Target, a Retrotrans gag domain-containing protein from Abeliophyllum distichum: MGARTRSTPKERLISIKQGRTETLRSYMDRFSKRIVEVDKISDDAALMAVLSGLRTRTRFWWSVHEDGPATYQDFLVRAKKHIGAEEATSDQENDRPDRKDSTKGKEKDLKN

Starting design, a 75-residue minibinder: NSSEEDAREIFRFMIEDLRKLVESDIDDPEARKKLLKRIENMKKIKDDGGRLRAYRKLNAKIVRVIRKERKKRAQ

This is the structural model for those sequences.
């Protein structure tokens, strides 16, 4: 462990992308934490960045793309509402074919 | 460093994301060519409000084309 913190480059907002299995809540937590660390950013730019990082073709993605929020605050309100609904229903979507990065991380369950 | 530089960089990535979506999810070569040209024309927009509006409009159009292609392929 370093005696003095070696500052790693700040992860840029545009690099924060919602993972294929990442919940909206997890993505928003990461995005919100990073935006506090960035110098002042305009509301329009923040909105553009957070929209750019959403996983495509989720229920939330369809919602905000058919009727896009006008401001970052509007987006946050919608995200909070969707997160609440998601937790109440435990809606999980796995096995999405829109991206084949790697094999599914299968568990070591049965071996000889 | 400046907020304007950050906004330009974000917009550049938004344009790239739209292009990737068109290239990966739209099979019709005429629709793909038309949409890619519209995406390229977005680069001329300089203000964040205009960029956001253009992104929202073009994204909605791309989404609609994708849905139509998938419905047609399913039948």
């Amino acid at each position: 462990m370093g005696a003095r913190t070696r500052s790693t480059p700040k992860e840029r907002l545009i690099s924060i992308k919602q993972g294929r299995t990442e919940t909206l809540r997890s993505y928003m937590d990461r995005f919100s934490k990073r935006i506090v660390e960035v110098d002042k950013i305009s509301d329009d730019a923040a909105l553009m960045a957070v929209l750019s990082g959403l996983r495509t073709r989720t229920r939330f993605w369809w919602s905000v793309h058919e009727d896009g929020p006008a401001t970052y605050q509007d987006f946050l309100v919608r995200a909070k509402k969707h997160i609440g609904a998601e937790e109440a229903t435990s809606d999980q979507e796995n096995d999405r074919p829109d991206r084949k990065d790697s094999t599914k991380g299968k568990e070591k369950d049965l071996k000889n | 460093n400046s907020s304007e530089e950050d906004a330009r960089e974000i917009f550049r990535f938004m344009i790239e994301d739209l292009r990737k979506l068109v290239e990966s999810d739209i099979d019709d070569p005429e629709a793909r060519k038309k949409l890619l040209k519209r995406i390229e024309n977005m680069k001329k927009i300089k203000d964040d409000g205009g960029r956001l509006r253009a992104y929202r409009k073009l994204n909605a159009k791309i989404v609609r084309v994708i849905r139509k292609e998938r419905k047609k392929r399913a039948q």

The binder met a mostly helical site through two of its own helices. Helix 1 lay across target I14, M48, A49 and W61, forming salt bridges with target R12, K17 and R57. Helix 3 ran from target S42 and D44, past L47, M48 and L51, to W62, H65, E66 and the loop at G68. None of these binders was made or tested, so every structure and binding effect here is a prediction.

## Variant 1: F13K

Binder F13, on helix 1, packed against target I14. Per the model, F13K probably enhanced recognition of the target by a large margin, and it became the running best.

The lysine hydrogen-bonded to target S52, despite sitting near the like charge of target K17. Across the interface, binder R56 gained packing on target A70, while binder N59 lost its hydrogen bond to target H65. The likely explanation is that this spot suited a flexible side chain with a polar tip better than an aromatic ring.

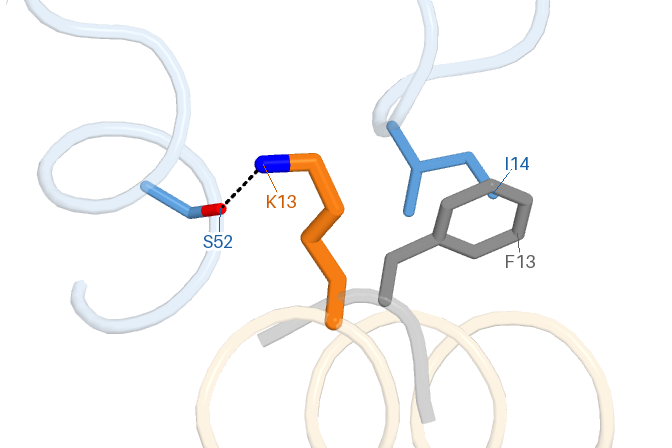
F13K near target I14 and S52, with the old side chain in gray, the new one in orange and target residues in blue. The close-ups each come from a single predicted structure, whose polar contacts are dashed; a bond that most other predictions lack is treated as absent in the text.

## Variant 2: L52F

Binder L52, on helix 3, nestled against target D44, L47 and M48. What L52F produced was much weaker predicted binding than the running best.

The phenylalanine lost target L47 and the binder shifted, breaking the hydrogen bonds from its D48 and Y55 to target S42 and H65. The rigid ring was probably too bulky for a space that leucine fitted.

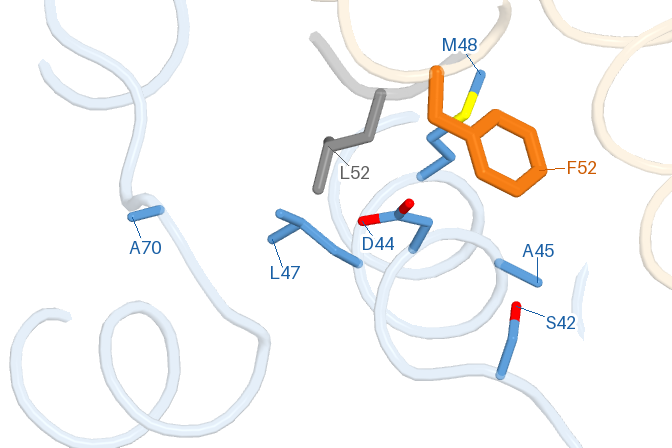
L52F among target S42, D44, L47 and M48.

## Variant 3: V63I

Binder V63, further along helix 3, touched target W62, H65 and E66. The predicted call on V63I was improved binding, so it joined F13K in the running best.

Isoleucine kept all three partners, and binder Y55 gained packing on target H65. One extra carbon presumably filled the space more snugly while preserving valine's branched shape.

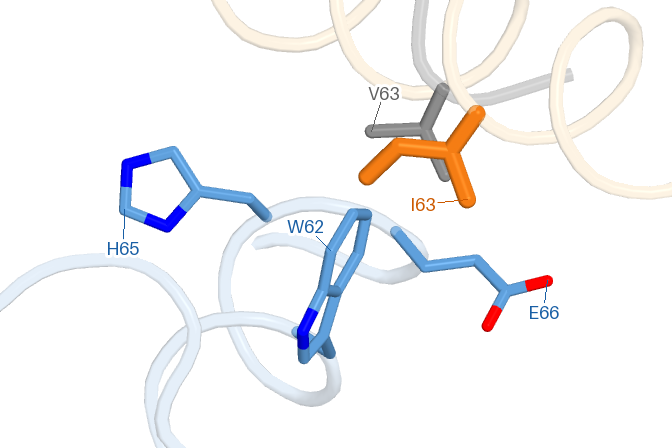
V63I beside target W62, H65 and E66.

## Variant 4: D6W and R56F

Binder D6 formed a salt bridge with target R12 and touched I14. Binder R56 hydrogen-bonded to the backbone of target G68 and P69 and rested on A70. For the D6W/R56F variant, the modelled interface bound far worse, and both mutations were dropped.

W6 made broad contact, including with target K10, L13, I14 and I41, and F56 packed on target L51, G68 and P69. However, the loop hydrogen bonds vanished, as did the salt bridges from binder D6 and E9 to target R12. The added packing apparently could not replace these polar contacts, though neither mutation can be blamed alone.

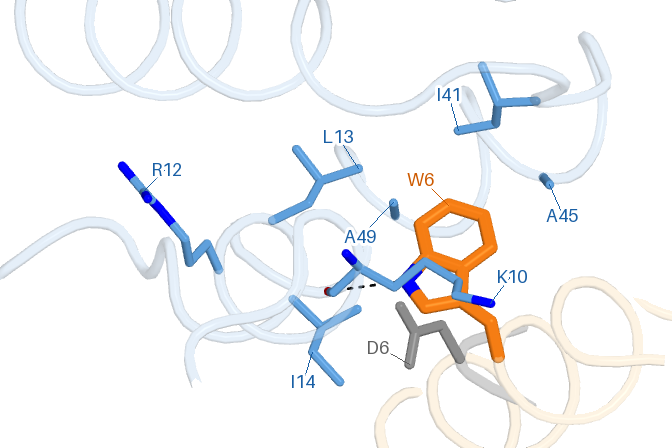
D6W near target K10, R12, L13, I14 and I41.

## Variant 5: L21W and D48Q

Binder L21 leaned on target W61, while binder D48 hydrogen-bonded to target S42 and touched M48. According to the model, L21W with D48Q probably impaired recognition, and the pair was discarded.

W21 reached both target W61 and W62, but Q48 only packed on target D44, without the S42 hydrogen bond. Losing that bond or accommodating the large ring could each have been responsible.

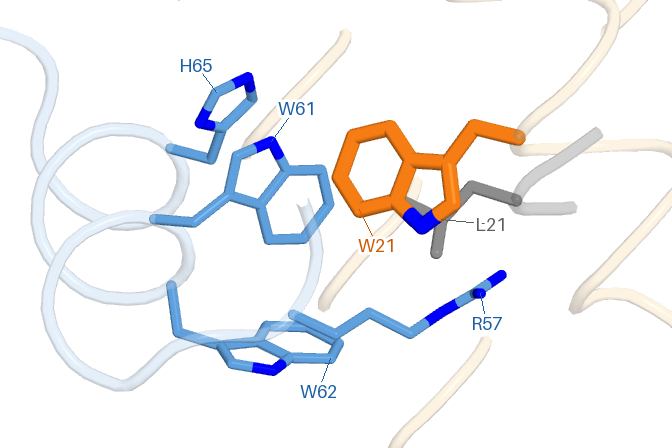
L21W beside target R57, W61, W62 and H65.

## Variant 6: I10L

Binder I10 sat on the hydrophobic patch of target I14, M48 and A49. I10L gave essentially unaltered predicted binding, and isoleucine stayed.

Leucine touched the same three residues, suggesting that the patch cared more about size and hydrophobicity than about where the side chain branched.

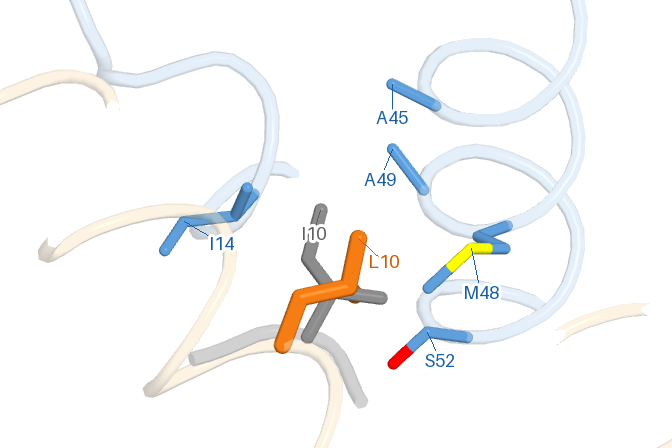
I10L against target I14, M48 and A49.

## Variant 7: S3D

Binder S3, near the N-terminus, only grazed target D39 and K40. With S3D, computed binding weakened relative to the running best.

The aspartate packed on target K40 and hydrogen-bonded to its backbone, so the contacts do not explain the decline. A negative charge near target D39 is one possible cost.

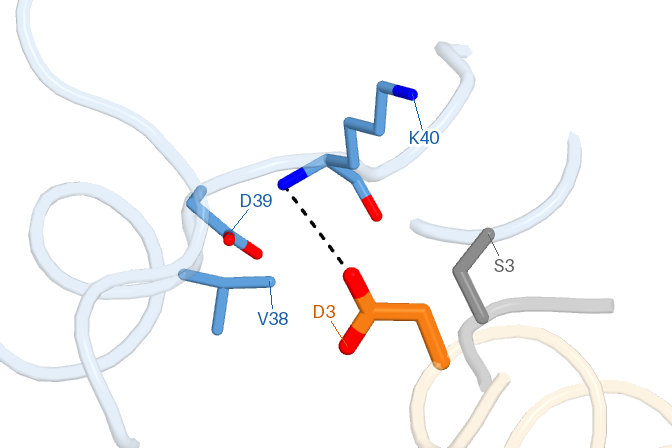
S3D beside target V38, D39 and K40.

## Variant 8: D25K

Binder D25 formed a salt bridge with target R57. The D25K variant was predicted to bind far worse and was set aside.

The lysine found no stable partner. Binder S24 also lost its hydrogen bond to target R57, and binder L21 came off target W61. Replacing attraction with repulsion probably loosened this whole end of helix 1.

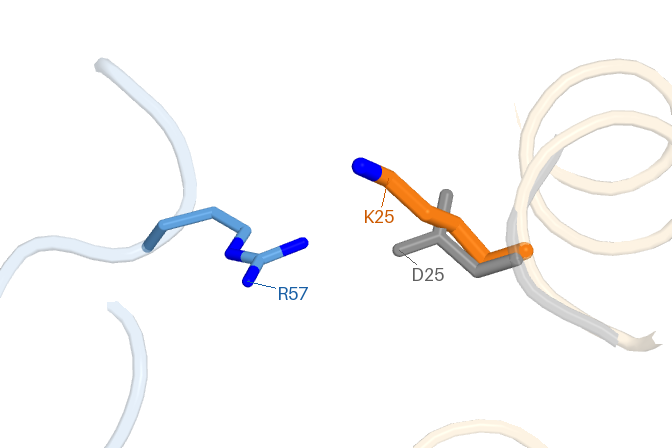
D25K near target R57, with the old binder laid onto the new pose.

## Variant 9: A60G

Binder A60, on helix 3, made light contact with target H65 and E66. Per the model, A60G probably impaired recognition, so alanine stayed.

Glycine brushed only target H65. Little contact was lost, and the cost may instead have come from glycine's flexibility, which tends to destabilize helices.

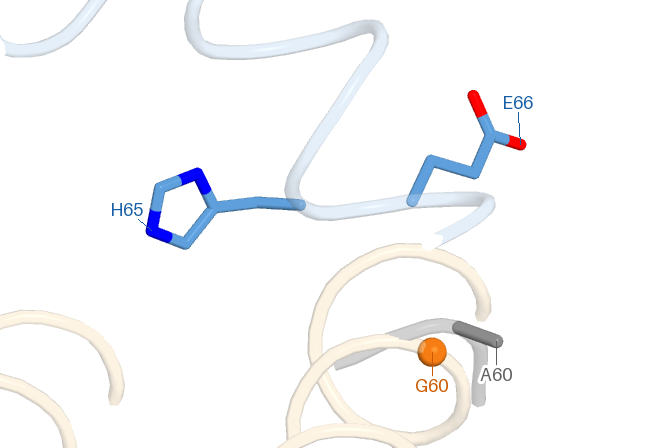
A60G near target H65 and E66.

## Variant 10: R51H

Binder R51 packed against target M48. What R51H produced in the model was much weaker binding, and it was not kept.

Histidine still touched target M48. Elsewhere, binder R56 lost target A70 and binder E5 gained a salt bridge with target R12. These changes hardly account for so large a drop, although arginine's reach or positive charge may have mattered.

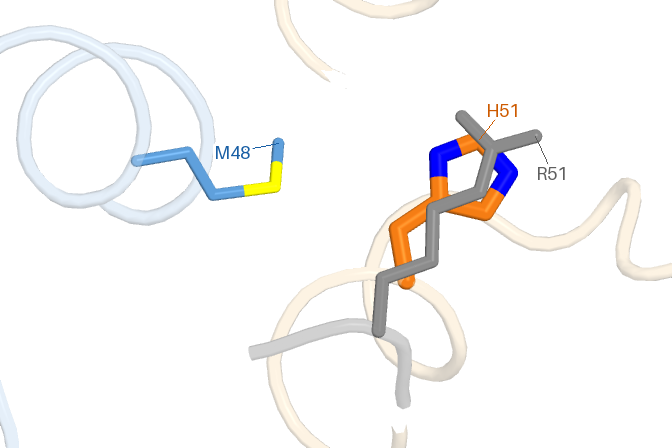
R51H against target M48.

## Variant 11: A7S and I63P

Binder A7 skimmed target A45, and binder I63 packed on target W62, H65 and E66. The predicted call on A7S with I63P was binding far below the running best.

S7 made only faint contacts with target A45 and M48. P63 retained just target W62, and binder R56 lost its hydrogen bond to target G68. Proline disrupts helical backbone hydrogen bonding and is the likelier culprit, but it was not tried alone.

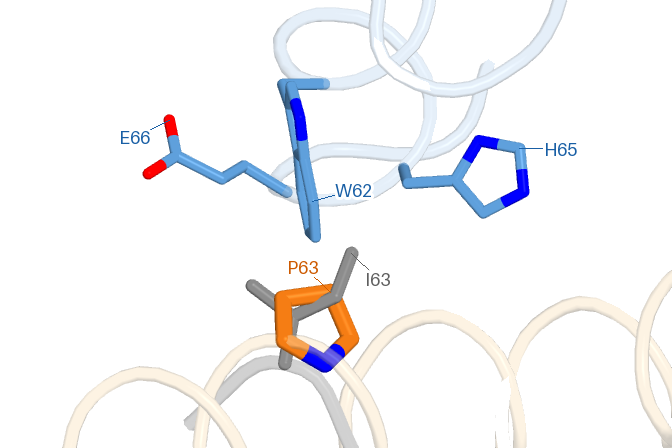
I63P beside target W62, H65 and E66.

## Variant 12: I63M

This mutation again replaced the binder isoleucine lying against target W62, H65 and E66. For the I63M variant, the modelled interface bound far worse, so I63 remained.

Methionine reached target W61 but gave up E66. Binder S24, R56 and I66 also lost their contacts with target R57, A70 and W62, respectively. Since both valine and isoleucine did better, a compact, beta-branched shape seemed to matter beyond hydrophobicity alone.

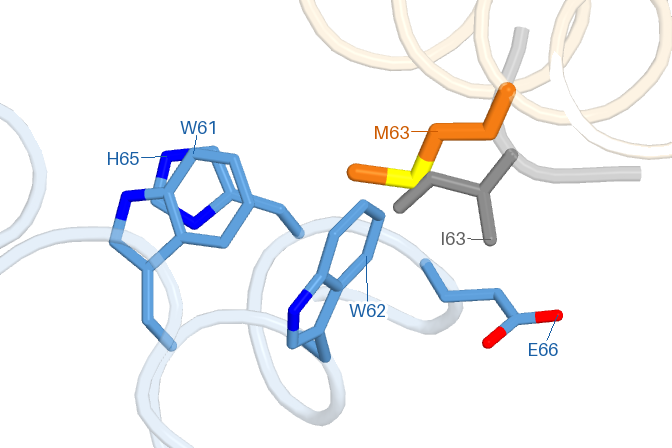
I63M among target W61, W62, H65 and E66.

## Variant 13: R56F and R70K

Binder R56 held the target's G68–A70 loop, while binder R70 sat near the like charge of target R57. In the model, R56F with R70K probably impaired recognition severely, and neither was carried forward.

F56 again traded backbone hydrogen bonds for packing on target L51, G68 and P69, and K70 had no lasting contact. Two large drops sharing R56F suggest that the loop needed a hydrogen-bond donor, although each variant carried a second mutation.

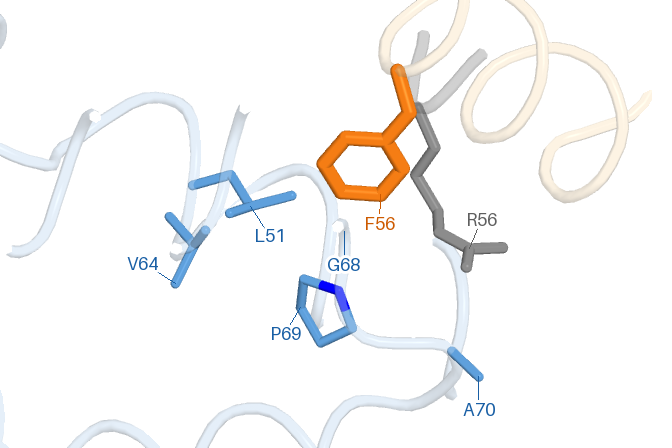
R56F near target L51, G68, P69 and A70.

## Variant 14: N59S and R70E

Binder N59 packed on target H65, and binder R70 was still close to target R57. Together, N59S and R70E produced much tighter predicted binding, and both entered the running best.

S59 kept the packing and added a hydrogen bond to the backbone of target H65. E70 merely brushed target K106, and the repulsion with target R57 was gone. The new bond, the charge relief or both could explain the gain.

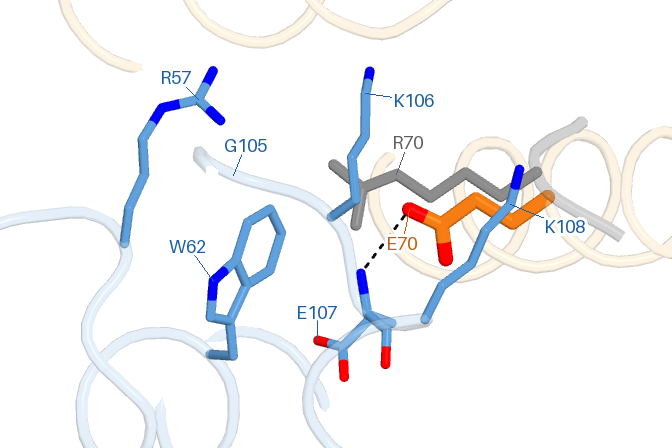
R70E with target R57, W62 and K106.

## Variant 15: D6Q and E9M

By this point binder D6 only grazed target R12, and binder E9 packed on target I14. With D6Q and E9M, computed binding was about unchanged, and the running best stood.

Q6 hydrogen-bonded to the backbone of target L13 and touched V38, while M9 stayed on target I14. Neither acid had been in a salt bridge in the running best, which may be why replacing both was tolerated.

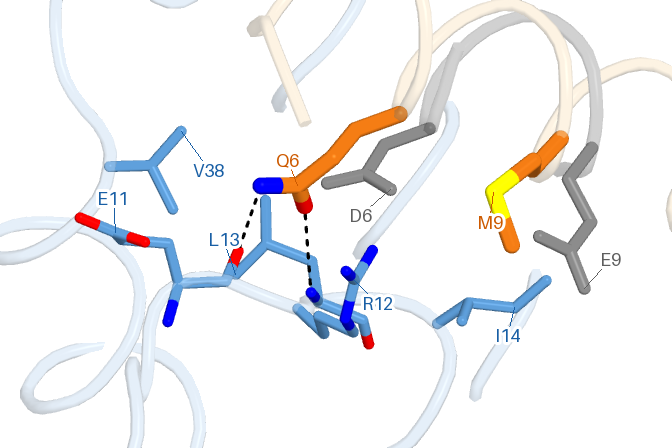
D6Q and E9M near target R12, L13, I14 and V38.

## Variant 16: E70S

Binder E70 had only a glancing contact with target K106. The E70S variant was predicted to bind about the same, so glutamate stayed.

Serine had no consistent target partner, implying that the negative charge added little. The gain in variant 14 therefore more likely came from S59, from removing the arginine, or from both.

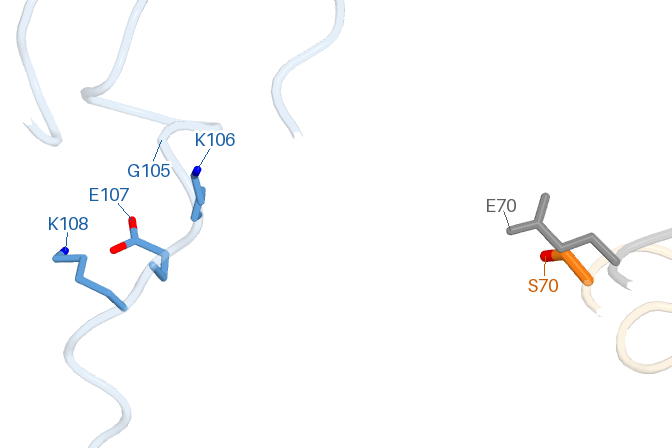
E70S near target G105, K106, E107 and K108.

## What the predictions favored

The overall best was variant 14, carrying F13K, V63I, N59S and R70E. It had a confidently modelled interface and was predicted to bind far better than the start.

Final design: NSSEEDAREIFRKMIEDLRKLVESDIDDPEARKKLLKRIENMKKIKDDGGRLRAYRKLSAKIIRVIRKEEKKRAQ

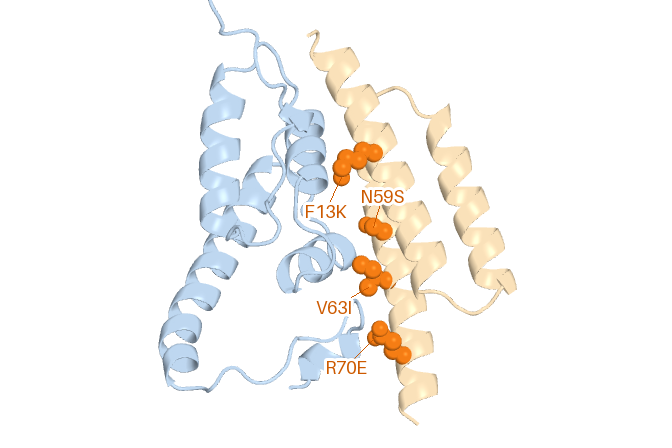
The final complex, with the target in pale blue, the binder in pale orange and the side chains changed from the start as orange spheres.

The predictions favored closely fitting aliphatic side chains at the hydrophobic contacts. That meant isoleucine or leucine at binder position 10 on target I14, M48 and A49, leucine at 52 against target L47 and M48, and isoleucine at 63 against target W62, H65 and E66.

Around these, they favored lysine at binder position 13 for target S52, aspartate at 25 for target R57, and arginine at 51 over target M48. With less certainty, because the mutations came in pairs, they also supported binder D48 for target S42, R56 for the backbone of the target's G68 loop, and S59 for target H65. Binder positions 6 and 9 tolerated a joint swap, and 70 accepted glutamate or serine.

The changes to avoid were an aromatic ring at binder position 13, 52 or probably 56, positive charge facing target R57, aspartate at 3, glycine at 60, and methionine or probably proline at 63. Extra contact alone was a poor guide to predicted binding, especially when it displaced an existing hydrogen bond or salt bridge.